The target is a DUF433 domain-containing protein: MGEAIANLEHKYVTVGKDREAFIRGTRVKVKNLIIHYKSGMPIEEILEGFPNIAPAQLFDALSYYHDNQQEIEASIRRDDLKEIKKEFKLELQLDGTLKRR

The starting binder is a nanobody, numbered sequentially along its chain: EVQLVESGGGLVQAGGSLGLSCSASGLIFSTSIMGWYRQAPGKQREFVARINPLGGTKYADTVKGRFTISRDNAKNTVYLQMNSLKPEDTAVYYCSSTYYQGVEYWGQGTLVTVSS

Computed backbone of the complex, before any changes:
Amino acid sequence: MGEAIANLEHKYVTVGKDREAFIRGTRVKVKNLIIHYKSGMPIEEILEGFPNIAPAQLFDALSYYHDNQQEIEASIRRDDLKEIKKEFKLELQLDGTLKRR
Amino acid sequence: EVQLVESGGGLVQAGGSLGLSCSASGLIFSTSIMGWYRQAPGKQREFVARINPLGGTKYADTVKGRFTISRDNAKNTVYLQMNSLKPEDTAVYYCSSTYYQGVEYWGQGTLVTVSS
């Protein structure tokens, strides 16, 4: 359990395995909330999309992000690279018909 | 690398319907805000509709109740269903994508002409 290692200034955030931050008691990753926020989504729309997340939890996640900005942004960048690689692999599998042709 | 390709434009009679689609590639579609804008001759480009990655939608007042935006993340495609079309809906319709930190991409547009 990562609560003893977590930043005590953010009571709704817990840090789990691999230093991933979550909203305490949920499977919602802080960086997923941050991605939507930084994409320009209004707070209200984020809350509508995560009905099990209360406003206090979202604002605590935003506060946590600003205290840990470099680490979270690096994690988001790593996820984006993995998604690009998945897209590439999927297209190569579809293009496997090109190898037959 | 990033491409947004609109299709479905054409000529339609007033009162008719038309469906537009936009295929996206080279971007993280599932977490992008997708949208439609339009530009009539001699006018500024204006917002039509947007859909966020969580399914929430927003519409310009001039199209509410007539247009429906939707998305299919498995196909990396966003759609605009346009019903009860009016001559004032005549415009070039552009697909847009907004991602993390406000990075914005645009398609080349598809022409919709609504005749009276």

All structures and binding effects here are computed predictions, not experimental measurements.

The first candidate combines T98L and Q101G in the binder's CDR3. Thr98 grazes target Ser39, and Gln101 shares a backbone-to-backbone hydrogen bond with target Lys38. What verdict describes the predicted consequence for binding?

Decline, and a large one. No reliable bound arrangement emerges. Glycine may make the loop too flexible, but this pair cannot separate the two substitutions.

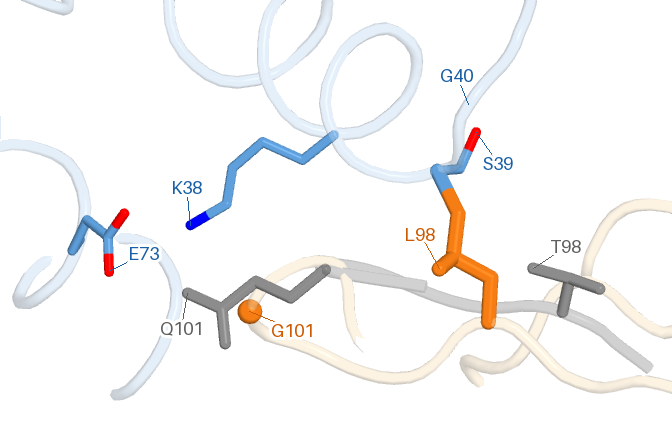
Q101G and T98L are shown with old side chains in gray, new ones in orange, and target Lys38, Ser39, Gly40 and Glu73 in blue. In every panel, a dashed line is a polar contact in that particular model; the text counts only contacts that most of the models share.

Leu27 in the binder's CDR1 only brushes target Glu87. Which direction does predicted affinity move with L27F?

Downward. The binder can no longer be placed with confidence. The larger ring might disturb CDR1, but so faint an original contact does not explain the loss.

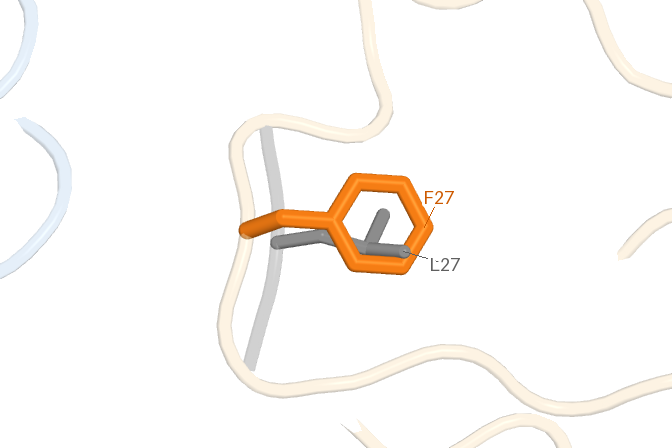
L27F is shown with no target residue near enough to draw.

Binder Ile28 rests against target Asp80 and Glu83, while binder Arg50 forms a salt bridge with target Glu45. Could I28L with R50T boost binding?

No, the pair is predicted to reduce it, and the bound arrangement is uncertain. Threonine cannot replace arginine's charge, though the altered branching at position 28 may also matter.

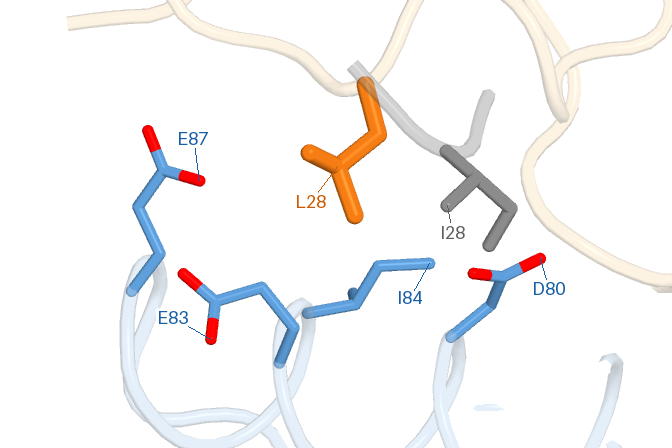
I28L is shown beside target Asp80, Glu83, Ile84 and Glu87.

T98P replaces the binder threonine that grazes target Ser39. Suppose someone claims that this candidate binds better than the baseline, still the starting design. Agree or disagree?

Disagree; it is predicted to bind far worse, with no dependable placement. Proline restricts the backbone and removes its amide hydrogen, which could distort the base of CDR3.

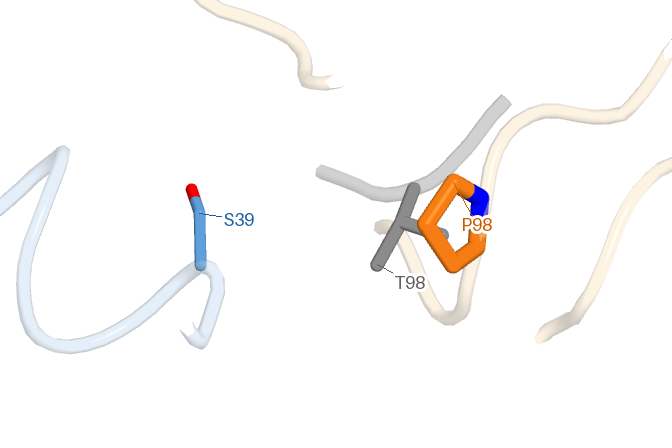
T98P, laid onto the earlier design's pose, is shown near target Ser39.

Binder Ile33 lies against target Ser39, and binder Asn52 touches target Met41 and hydrogen-bonds to target Glu45. What is expected for binding with I33K and N52G?

Decline, by a wide margin. The complex has no convincing modelled arrangement. Burying a charge or removing asparagine's contacts could each be responsible.

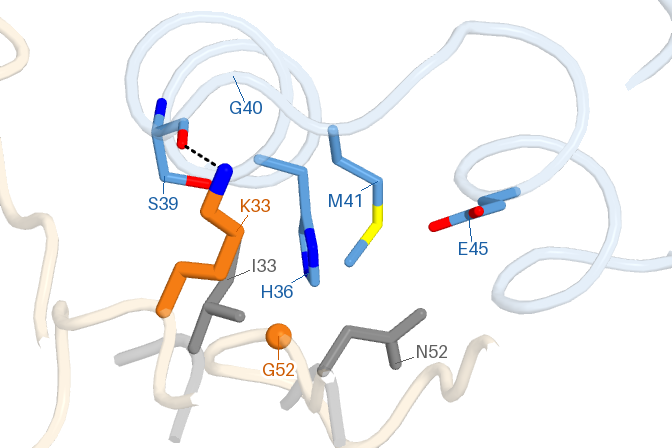
I33K and N52G are shown with target His36, Ser39, Met41 and Glu45.

Binder Leu27 brushes target Glu87, while Leu54 in CDR2 nestles against target His36, Met41, Gly49 and Phe50. Where does predicted affinity move with L27I and L54F?

Upward, and both substitutions enter the baseline. Ile27 makes no lasting target contact, while Phe54 keeps leucine's partners. Binder Thr31 now meets target His36, and binder Lys58 forms a salt bridge with target Glu45, although target Ser39 loses its contacts with binder Ile33 and the Tyr100 backbone. An aromatic ring plausibly fills this largely nonpolar patch better, but neither substitution is tested alone.

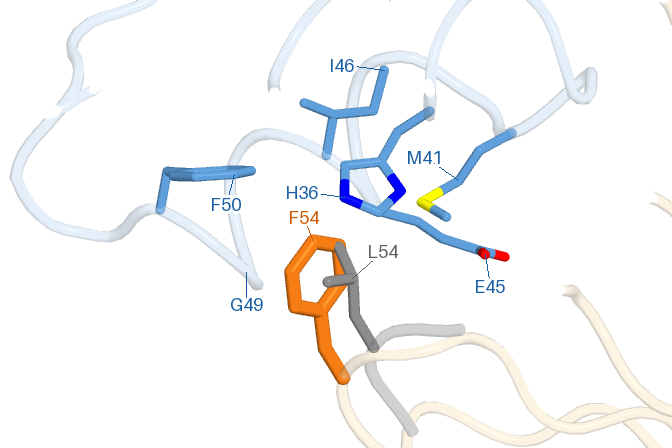
L54F is shown among target His36, Met41, Gly49 and Phe50.

Binder Gln101 pairs its backbone with that of target Lys38. Could Q101W strengthen binding?

No, the prediction is weaker binding. Trp101 loses that bond and only skims target Lys38 and Arg77. Binder Tyr100 gains contacts with target Asp80, but the recently gained contacts of binder Thr31 and Lys58 disappear. The bulky indole probably shifts the loop out of register.

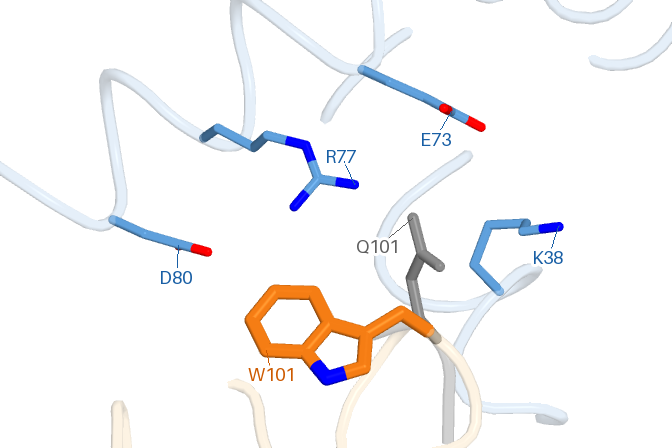
Q101W is shown with target Lys38, Glu73, Arg77 and Asp80.

R50W and Q101Y alter the binder's salt-bridge partner for target Glu45 and its backbone partner for target Lys38. Would you agree that this candidate beats the baseline?

Disagree; computed binding is far worse. Trp50 touches target Met41 and hydrogen-bonds to Glu45, while Tyr101 keeps the backbone bond, leans on target Lys38 and hydrogen-bonds to Glu73. However, the Arg50 salt bridge is gone, and binder Thr31, Asn52 and Pro53 lose contacts with target His36, Glu45 and Met41, respectively. These losses may outweigh the gains, though neither substitution can be singled out.

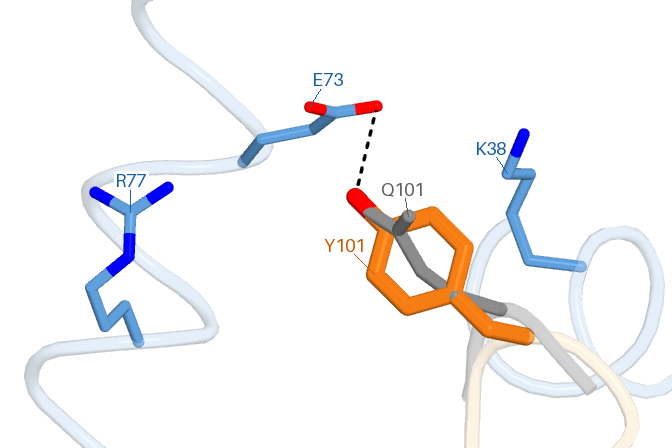
Q101Y is shown with target Lys38, Glu73 and Arg77.

Binder Ile28 sits against target Asp80 and Glu83, and binder Arg50 pairs with target Glu45. Which word sums up the predicted effect of I28M with R50K?

Decline. Met28 keeps the same partners, but Lys50 has no stable contact with the target. This suggests that arginine's reach and forked tip matter beyond its charge, although methionine may share the blame.

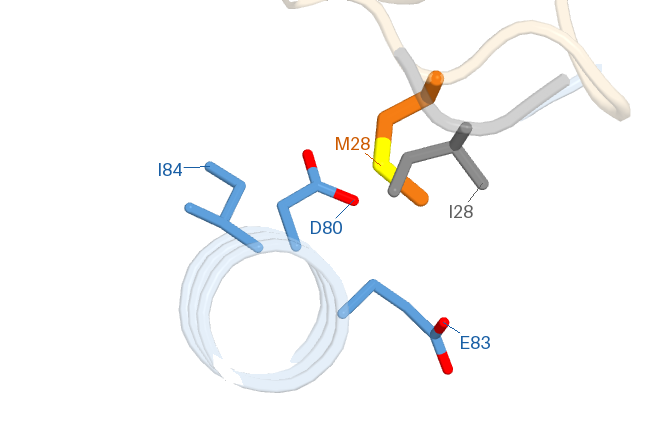
I28M is shown beside target Asp80, Glu83 and Ile84.

Binder Phe54 covers target His36, Met41, Gly49 and Phe50, and binder Tyr100 lies against target Lys38 and Ile76. Which way does modelled affinity go with F54S and Y100L?

Sharply downward, leaving no trustworthy bound arrangement. Two aromatic rings go at once, so lost packing at either site or both is a likely cause.

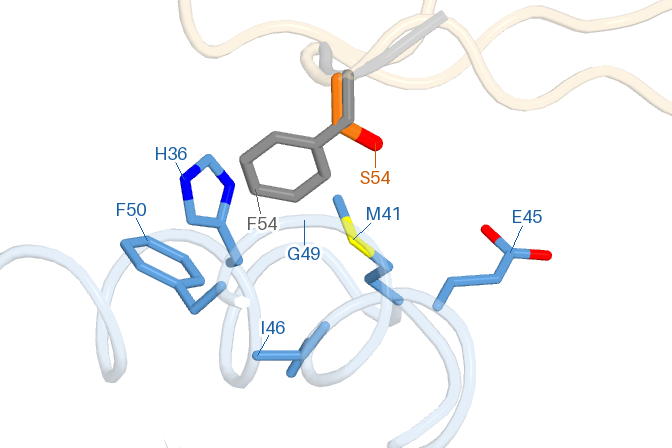
F54S, laid onto the earlier design's pose, is shown with target His36, Met41, Gly49 and Phe50.

Y100N changes only the binder tyrosine lying against target Lys38 and Ile76. Could it improve affinity?

No, it is expected to lower it. Asn100 scarcely reaches Lys38 and leaves Ile76. Binder Thr31 and Gln101 gain packing, but binder Lys58 loses its salt bridge, and binder Tyr99 its hydrogen bond to target Asp80. A short polar side chain seems ill suited to covering this site's hydrocarbon surfaces.

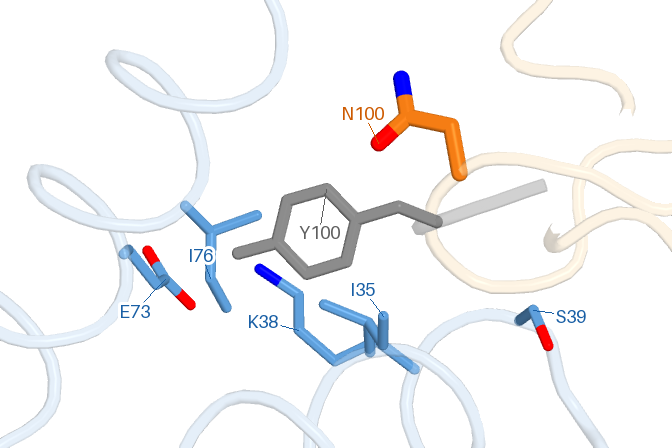
Y100N is shown with target Ile35, Lys38, Ser39, Glu73 and Ile76.

Thr31 in the binder's CDR1 rests on target His36. The claim is that T31K makes a better binder than the baseline. Agree or disagree?

Agree; it is predicted to bind far better, and T31K is carried forward. Lys31 lightly touches target Asn32, Ile35 and His36. Binder Tyr100 regains its backbone hydrogen bond to target Ser39, while binder Lys58 loses its salt bridge. Lysine may help the loops settle, but its own faint contacts do not explain so large a gain.

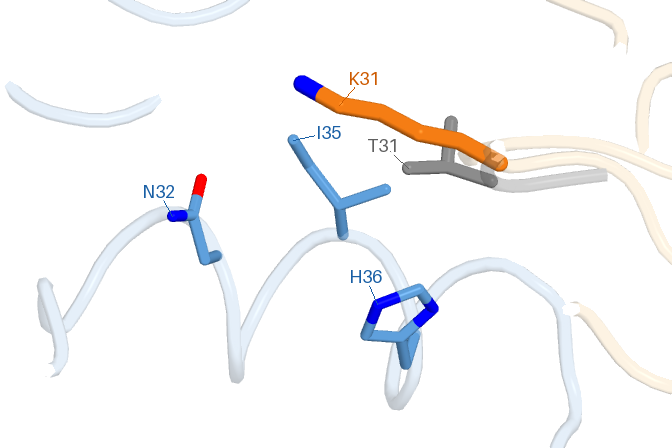
T31K is shown beside target Asn32, Ile35 and His36.

T98L now comes alone, at the binder threonine grazing target Ser39. What is the predicted effect on binding?

None, or nearly so, and the baseline keeps Thr98. Leu98 also grazes Ser39, and binder Asn76 gains a hydrogen bond to target Glu87. This points toward Q101G as the first candidate's problem, though the baseline has since changed.

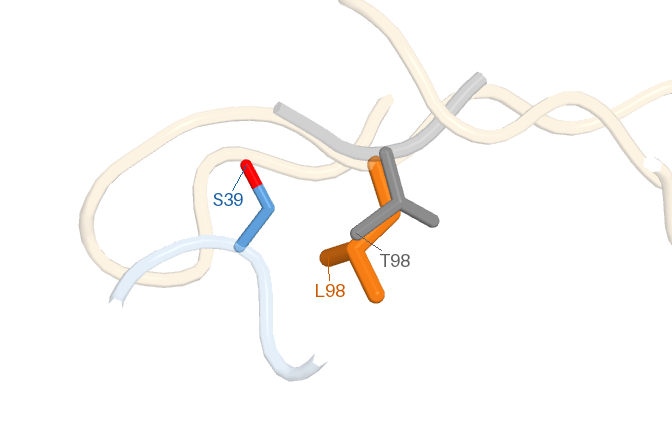
T98L is shown near target Ser39.

Binder Tyr99 contacts target Ile35 and Asp80, hydrogen-bonding to the latter. In which direction does Y99F move predicted affinity?

Steeply downward. Phe99 still touches Asp80 but loses the hydrogen bond and the Ile35 contact, and binder Tyr100 loses its backbone bond to target Ser39. Only a hydroxyl is removed, so it probably anchors this stretch of CDR3.

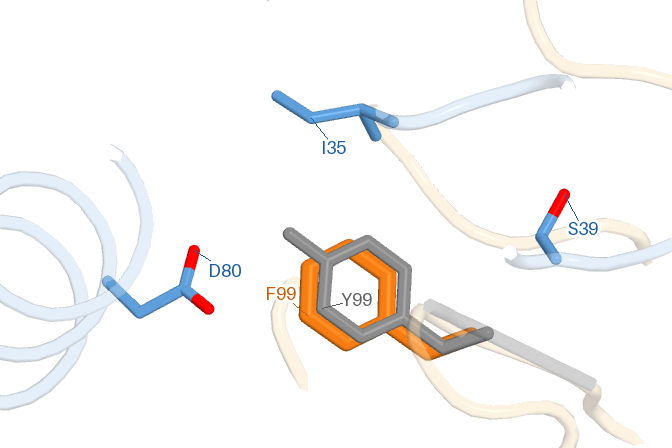
Y99F is shown with target Ile35, Ser39 and Asp80.

Binder Tyr100 presses against target Lys38 and Ile76, with its backbone bonded to target Ser39. Could Y100P boost binding?

No, predicted binding is far weaker. Pro100 only skims Lys38 and Ser39, and new packing by binder Lys31 and Gln101 does not compensate. Proline lacks both an aromatic ring and a backbone amide hydrogen, which plausibly costs the packing and the bond together.

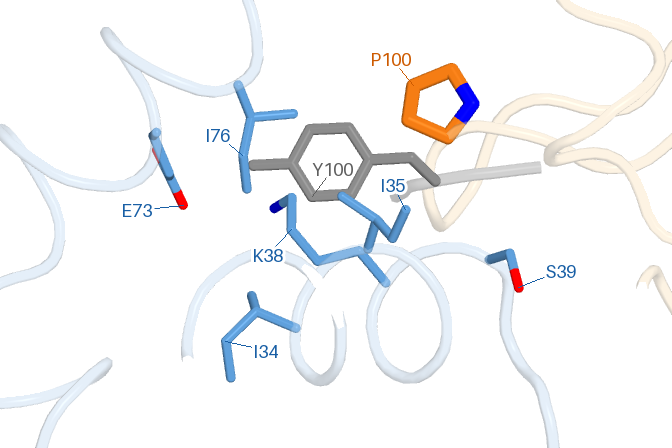
Y100P is shown with target Lys38, Ser39, Glu73 and Ile76.

The backbone of binder Gly26 hydrogen-bonds to target Glu87, while binder Tyr100 engages target Lys38, Ser39 and Ile76. Do you agree or disagree that G26R with Y100F outperforms the baseline?

Agree; predicted binding is better, and both substitutions are kept. Arg26 trades the backbone bond for a salt bridge with target Glu91. Phe100 retains tyrosine's contacts and adds target Glu73. Binder Gln101 also hydrogen-bonds to Glu73, and binder Lys31 settles against target Ile35. The ring at position 100 appears sufficient without its hydroxyl, but either substitution could supply the gain.

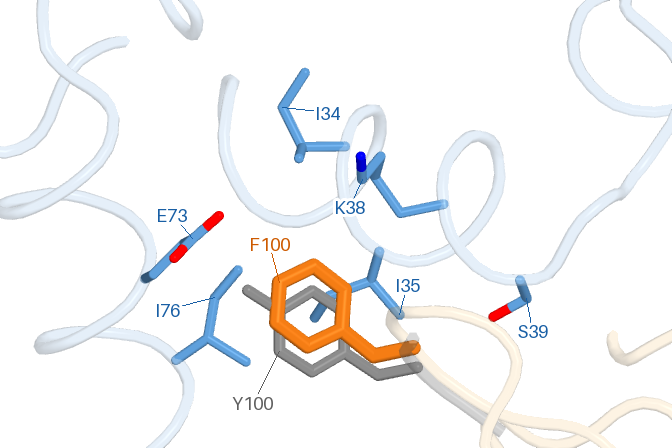
Y100F is shown with target Lys38, Ser39, Glu73 and Ile76.

The best design carries G26R, L27I, T31K, L54F and Y100F. It is predicted to bind far better than the start, with a confidently modelled interface.

Its sequence is: EVQLVESGGGLVQAGGSLGLSCSASRIIFSKSIMGWYRQAPGKQREFVARINPFGGTKYADTVKGRFTISRDNAKNTVYLQMNSLKPEDTAVYYCSSTYFQGVEYWGQGTLVTVSS

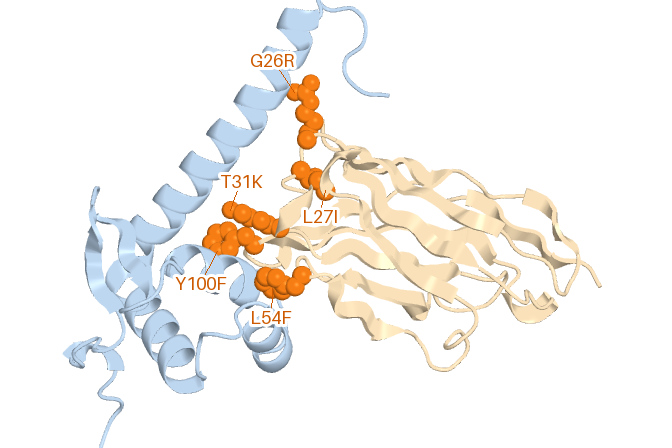
The final complex shows the target in pale blue and the binder in pale orange, with side chains that differ from the start as orange spheres.

The predictions favor aromatic rings at two binder positions: 54, against target His36, Met41, Gly49 and Phe50, and 100, against target Lys38 and Ile76. They favor tyrosine at 99 to hydrogen-bond with target Asp80, arginine at 50 to reach target Glu45, and lysine at 31 beside target Ile35. Arginine at 26 suits target Glu91, and the best design retains binder Ile28, Ile33, Asn52 and Gln101, the last pairing with the backbone of target Lys38. The evidence for positions 26, 28, 33, 50, 52 and 54 comes only from paired substitutions.

The predictions disfavor proline at binder positions 98 and 100, nonaromatic replacements at the aromatic sites, phenylalanine at 27 or 99, and tryptophan or probably glycine at 101.